Substitutions in a minibinder against a Sphingobacteriaceae peptidase A2 domain-containing protein

The target, possibly a single domain of the full protein: MQKIPLEILELQGDGYHLLVHVELFDKPFKMVLDTGASKTVLDKNTLLHSGISEDKFRNTDILSTGLGTNSMQSFILEIPLFKINDWQLKNFQTAVLDLSSINFAYEQMNFEPVIGVIGGDILRPFGAKIDYSSEILTLRSRKLKFK

The starting minibinder, 94 residues long: GEVKLSDAEIDRLLSAIYHVLNNPGILERTYEVAPGVEVTLRRDVPKEIITLILVSGQEFEFEIVPEDEAPEEEFENKLRSLVKSGEMVFVLAQ

Folding the sequences together gives this model.
Amino acid sequence: MQKIPLEILELQGDGYHLLVHVELFDKPFKMVLDTGASKTVLDKNTLLHSGISEDKFRNTDILSTGLGTNSMQSFILEIPLFKINDWQLKNFQTAVLDLSSINFAYEQMNFEPVIGVIGGDILRPFGAKIDYSSEILTLRSRKLKFK
Amino acid sequence: GEVKLSDAEIDRLLSAIYHVLNNPGILERTYEVAPGVEVTLRRDVPKEIITLILVSGQEFEFEIVPEDEAPEEEFENKLRSLVKSGEMVFVLAQ
């Protein structure tokens, strides 16, 4: 069980965002903790601007949720090691989307951009607990045992 | 014929197992862990089990457990032992 500091960011009249510091591709980033998101996603533009090559993105229409003619472009990215403090997730596959709307709001308030959103595909399997008063996220690991 | 996996090939087998563990949407997928050597990993969601299926017909079941129910490194050490001892038999797919 790992206790992870939360950064609570006030969005002037627009509520609060919970941020966590993460590491992927051996580089530090911030991600928004979003209990309303079903899946973890990364922002394409922030990935590219951080030097992560576009040739690591695998094109997929299977993850699109829209109509075939109006589908939002999406990609899959394999993360060899996704770290949040001492909590680690090896070989994590995640979606890459255009999250410019989030980072546009952050830019207007002079905040650093985020690399993405942590969603239910991490929060549920890894037993997330969010404690606003202590500003702590708790995550648990899942392990394998021979039967 | 029977194939003996190198340490790097055992690492690829472990990576395949972790890939299925960490991506719950994968229910069944075949991986190449060495040239011509394939394994299939199947996830049973209700039972919380991942099954490793070898071309030899052998099957090995892994329980998905909370971190406090499994000693650190015990799974990886046992997997390497079974591969190195020949208890897991790897054969060319075709």
């Amino acid at each position: 069980m790992q206790k992870i500091p939360l950064e609570i960011l006030e969005l002037q009249g627009d509520g609060y965002h919970l941020l966590v510091h993460v590491e992927l591709f051996d580089k530090p980033f911030k991600m928004v903790l979003d209990t309303g998101a079903s899946k973890t996603v990364l922002d394409k533009n922030t990935l590219l601007h951080s030097g992560i090559s576009e040739d690591k993105f695998r094109n997929t229409d299977i993850l699109s949720t829209g109509l075939g003619t109006n589908s939002m472009q999406s990609f899959i990215l394999e993360i060899p090691l996704f770290k949040i403090n001492d909590w680690q997730l090896k070989n994590f596959q995640t979606a890459v989307l255009d999250l410019s709307s989030i980072n546009f709001a952050y830019e207007q308030m002079n905040f650093e951009p985020v690399i993405g959103v942590i969603g239910g595909d991490i929060l549920r399997p890894f037993g997330a607990k969010i404690d606003y008063s202590s500003e702590i996220l708790t995550l648990r690991s899942r392990k394998l045992k021979f039967k | 014929g029977e194939v003996k996996l190198s340490d790097a090939e055992i690492d690829r087998l472990l990576s395949a197992i972790y890939h299925v563990l960490n991506n719950p949407g994968i229910l069944e997928r075949t991986y190449e862990v060495a040239p011509g050597v394939e394994v299939t990993l199947r996830r049973d969601v209700p039972k919380e089990i991942i099954t490793l299926i070898l071309v030899s017909g052998q099957e090995f079941e892994f329980e998905i457990v909370p971190e406090d129910e499994a000693p650190e490194e015990e799974f990886e050490n046992k997997l390497r032992s079974l591969v190195k001892s020949g208890e897991m038999v790897f054969v060319l797919a075709q």

Every structure and outcome here was computed, not measured, so each effect on binding should be read as a prediction.

The site centred on the target's C-terminal stretch, R140 to K147. The binder's fourth strand ran alongside it, with E61, E63 and V65 making backbone hydrogen bonds to target K147, K145 and K143, and the following loop reached target M1, R140 and S141. Binder F62, F75, K78, L79, L82 and M88 surrounded target F146. The binder's first helix and the loop after it met a second target patch, made of E78, L89, K90, N91 and Q93. Each mutant was made from, and compared with, the best design so far, called the parent sequence.

F62S, in the binder's fourth strand, was predicted to be neutral. The phenylalanine had rested against target L144 and F146, whereas serine reached only L144, and binder I49 lost its contact with target K147. The other residues around F146 may have made up for the missing ring. The parent sequence stayed as it was.

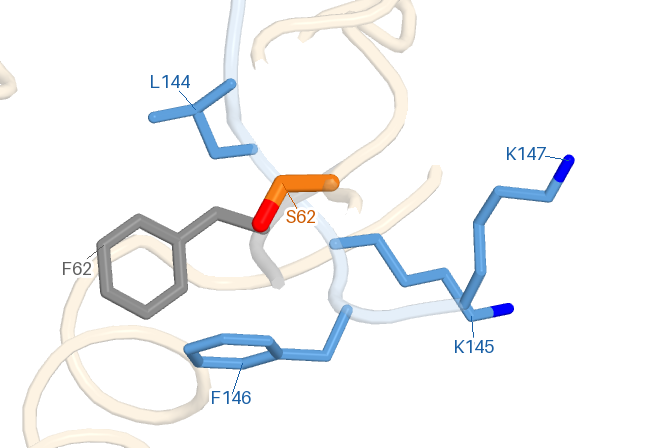
F62S beside target L144, K145, F146 and K147, with the old side chain in gray, the new one in orange and target residues in blue. The close-ups each come from a single predicted structure, whose polar contacts are dashed; only those that persist from model to model count as bonds in the text.

S6T/E61K ranked about level with the parent sequence and was not kept. Binder position 6, in a loop, had no lasting target contact as either residue. At position 61, lysine gave up the salt bridge to target K147 but still lay against it and kept the backbone hydrogen bond, while binder E72 gained contact with target K143. The salt bridge appeared dispensable.

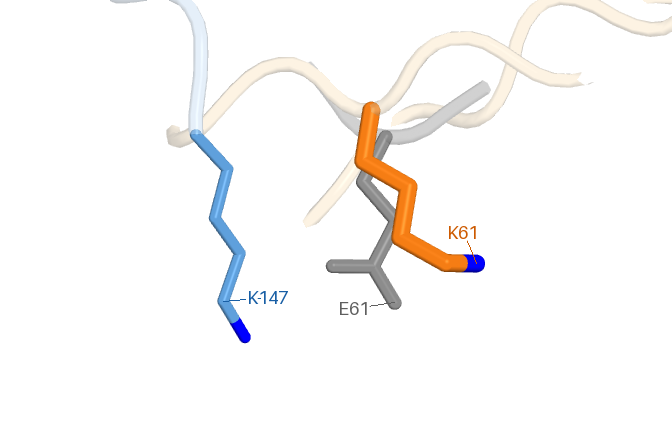
E61K beside target K147.

L79G, in the binder's second helix, was predicted to be tolerated, with no gain to carry forward. Leucine had pressed against target F146, which glycine only grazed. Removing a hydrophobic contact and putting glycine in a helix are both often costly, so the contacts do not readily explain this result.

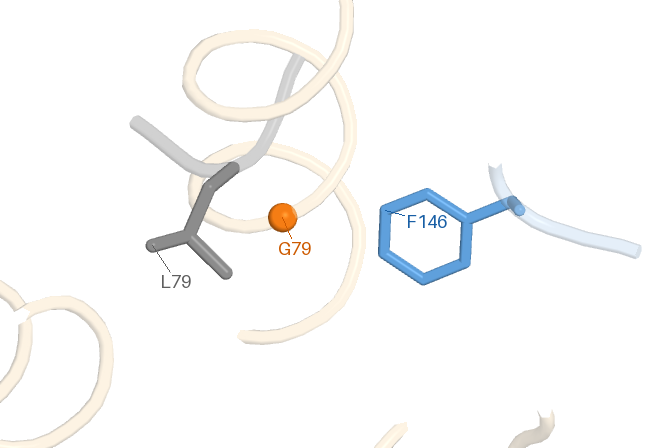
L79G beside target F146.

V65E/E67K left the ranking essentially unchanged and was set aside. Glutamate at strand position 65 preserved the backbone bond to target K143 and the contacts with K143 and K145. In the loop, binder E67 had hydrogen bonded to target M1 and S141, but lysine merely brushed S141 and K143. Elsewhere, binder S15 gained a backbone hydrogen bond to target N91, and binder R43 came near the like-charged target R142. Gains and losses may have cancelled.

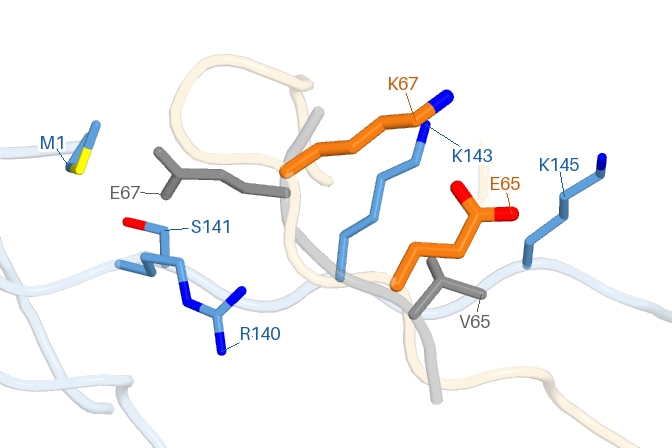
V65E/E67K with target M1, R140, S141, K143 and K145.

The predicted effect of I49M, in the binder's third strand, was neutral, and isoleucine was retained. Both side chains leaned on target K147, suggesting that either nonpolar shape could sit against the lysine's hydrocarbon stem.

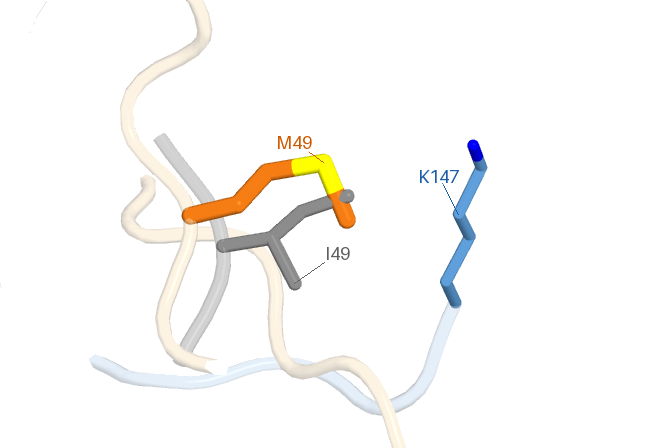
I49M beside target K147.

I64E, in the fourth strand, was predicted to be tolerated but no better, leaving the parent sequence in place. Isoleucine had lain against target R142, and glutamate formed a salt bridge with it instead. Arginine offers both a nonpolar stem and a charged tip, and the two ways of engaging it seemed about equivalent.

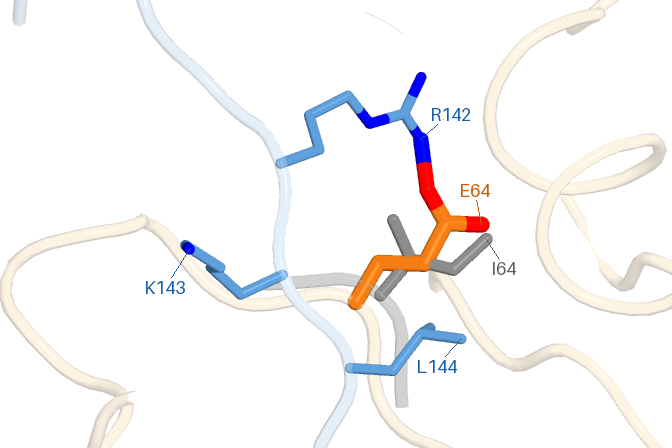
I64E with target R142, K143 and L144.

E61N ranked about the same as the parent sequence and was not adopted. Asparagine lost the salt bridge to target K147 while keeping the backbone bond and the close contact. Made alone, this substitution gave cleaner evidence that binder position 61 did not need a negative charge.

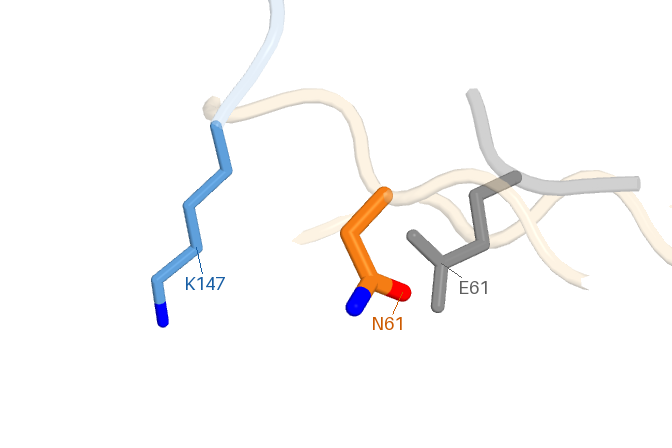
E61N beside target K147.

D68E, in the loop after the fourth strand, was predicted to be advantageous. Aspartate had formed a salt bridge with target R140, whereas the longer glutamate had no persistent target contact in this model. The contacts therefore do not explain the gain. This mutant became the parent sequence.

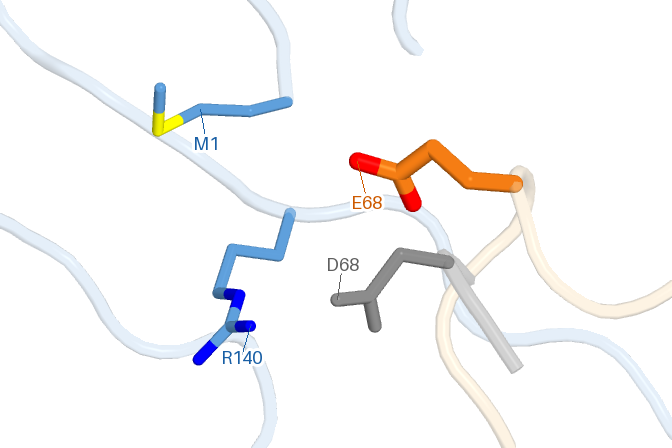
D68E with target M1 and R140.

L21Q/E61K was predicted to boost binding. In the parent's first helix, L21 touched target R142 and L144, and glutamine kept only L144. Binder K61 again held target K147 without a salt bridge. Nearby in the first helix, S15 gained a backbone hydrogen bond to target N91, while Y18 regained contact with target K90 and H19 its hydrogen bond to target E78. Binder P24 lost contact with target P125.

Since E61K had been neutral alongside S6T, L21Q may have helped by letting the helix settle differently, but it was never tested alone and the background had changed. Both substitutions were carried forward with D68E.

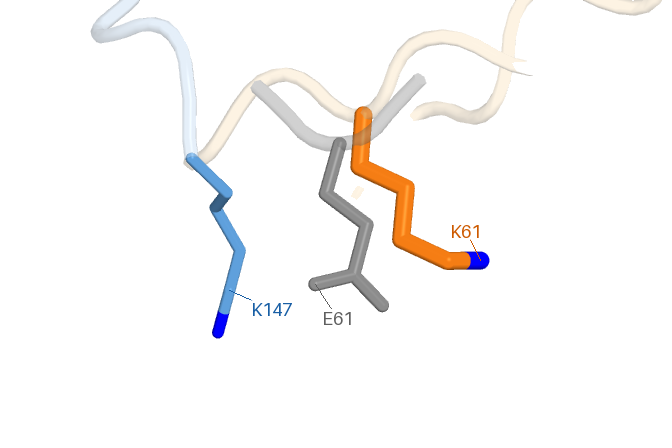
E61K, from the L21Q/E61K mutant, beside target K147.

E67L was predicted to be strongly deleterious and was rejected. Leucine kept the backbone-to-backbone bond with target S141 and still touched S141 and K143, but it could not make glutamate's side-chain hydrogen bonds to S141 and the backbone of target M1. Those losses cannot be the whole explanation, because V65E/E67K had shed them without penalty. A hydrophobic residue may suit this polar spot less well than lysine, or V65E and the earlier background may have masked the cost.

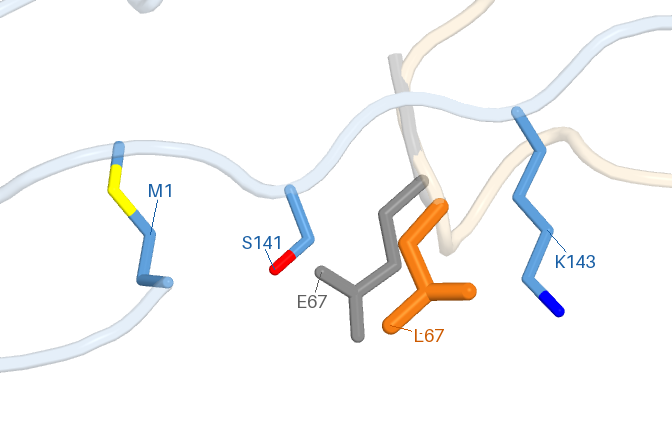
E67L with target M1, S141 and K143.

K61G ranked worse, so lysine stayed. Glycine maintained the backbone bond to target K147 but no longer nestled against it, and binder S15 lost its backbone bond to target N91. Glutamate, lysine and asparagine had all supplied that contact with K147, so having a side chain probably mattered more than its charge. Glycine's flexibility may also have loosened the strand.

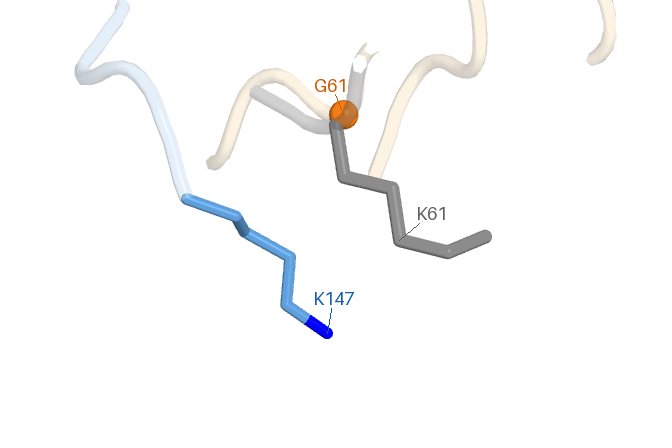
K61G beside target K147.

For N22L/E48R, the predicted effect was strongly negative, and neither substitution was kept. In the first helix, N22 had touched target L89 and hydrogen bonded to the backbone of K90. Leucine exchanged that bond for wider hydrophobic contact, spanning target L89, F92 and F126. In the third strand, E48 had formed a salt bridge with target R142, whereas the like-charged arginine found no stable partner.

Binder I64 gained contact with target L144, but binder S15 and N23 lost hydrogen bonds to target N91, as did H19 to target E78. Added nonpolar contact apparently could not replace these polar interactions, although the blame cannot be divided between the substitutions.

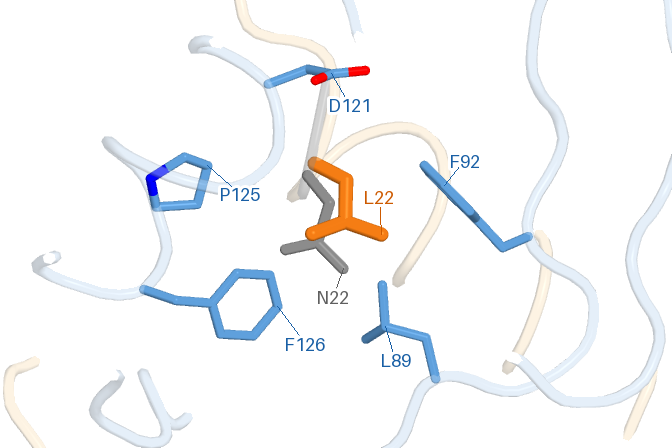
N22L, with the old binder laid onto the new pose, among target L89, F92, D121, P125 and F126.

M88R, in a loop near the binder's C terminus, was predicted to be beneficial and joined the parent sequence. Methionine had touched target F146, while arginine made no consistent target contact. Binder E67 regained a hydrogen bond to the backbone of target S141. Any benefit was probably indirect, as the contacts at position 88 do not account for it.

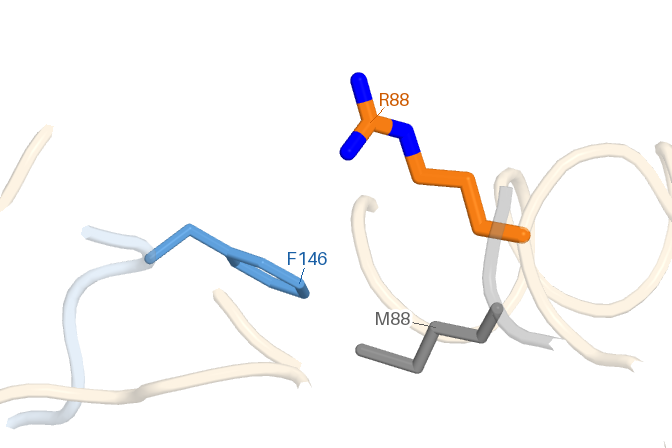
M88R beside target F146.

S15A/E63D was predicted to diminish binding sharply and was discarded. In the first helix, S15 had hydrogen bonded to target N91 through both backbone and side chain, and alanine scarcely reached it. In the fourth strand, D63 kept the backbone bond to target K145 and the contact with K147, adding a salt bridge to the latter. However, binder E67 lost hydrogen bonds to the backbones of target M1 and S141, and binder E68 lost a salt bridge with target R140 that had formed by this stage. Either the missing hydroxyl or a disturbance of the strand and loop could have been responsible.

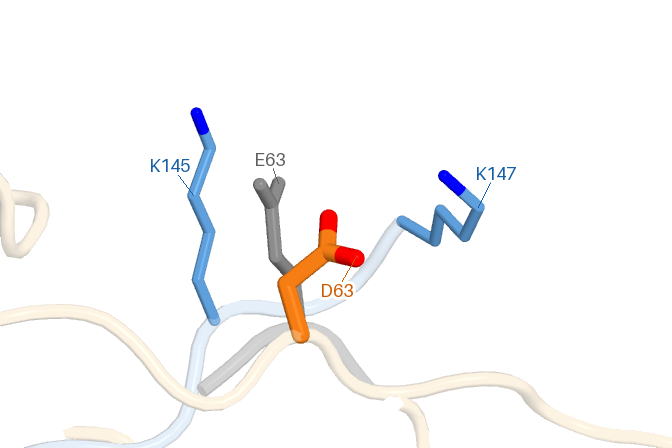
E63D with target K145 and K147.

E9D, in the first helix, was predicted to be neutral and was not carried forward. Neither acid engaged the target in a sustained way, consistent with a conservative change outside the interface.

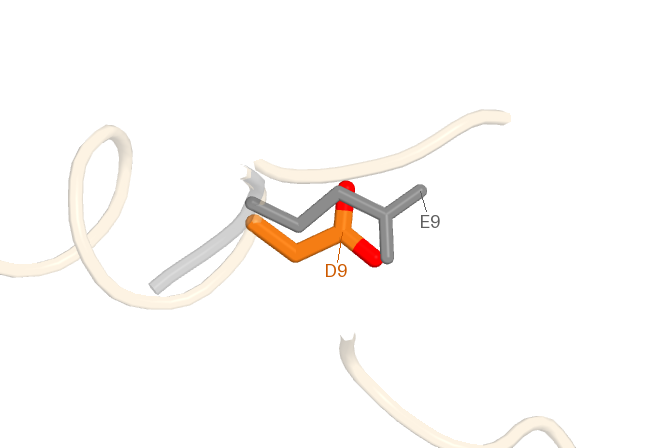
E9D, with no target residue close enough to be drawn.

The best design overall carried L21Q/E61K/D68E/M88R. It ranked far better than the starting design, and its interface was predicted with confidence.

Its sequence: GEVKLSDAEIDRLLSAIYHVQNNPGILERTYEVAPGVEVTLRRDVPKEIITLILVSGQEFKFEIVPEEEAPEEEFENKLRSLVKSGERVFVLAQ

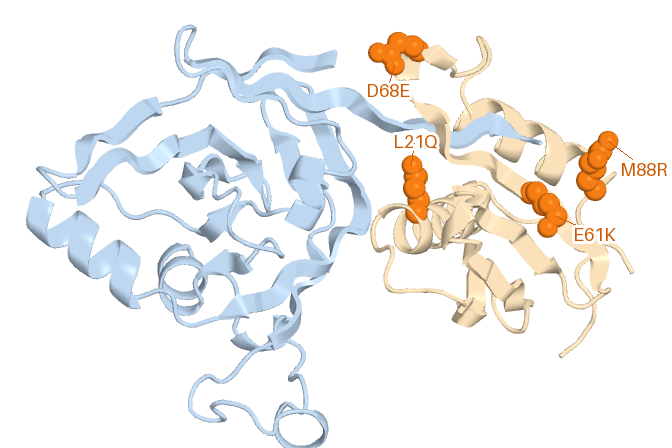
The final complex, with the target in pale blue, the binder in pale orange and the side chains of L21Q/E61K/D68E/M88R as orange spheres.

Taken together, the predictions favored a binder that pairs a strand with the target's C-terminal stretch, through backbone bonds from positions 61, 63 and 65. Position 61 needed a side chain to lie against target K147, whether acidic, basic or neutral, and glycine fared worse. Around the strand, the best design presented acids, with E48 facing target R142, E67 facing M1 and S141, and E68 facing R140. Binder F62, F75, K78, L79 and L82 gave target F146 a largely hydrophobic cover, although the starting design tolerated trimming at 62 or 79, and arginine was preferred to methionine at 88.

At the second patch, the predictions favored polar side chains, with binder S15, H19, N22 and N23 hydrogen bonding to target E78, K90, N91 and Q93, and Y18 resting on K90. Besides glycine at 61, the changes to avoid were leucine at 67 and the pairs N22L/E48R and S15A/E63D. Each of those three replaced a hydrogen-bonding side chain with a nonpolar one, though only E67L tested such an exchange by itself.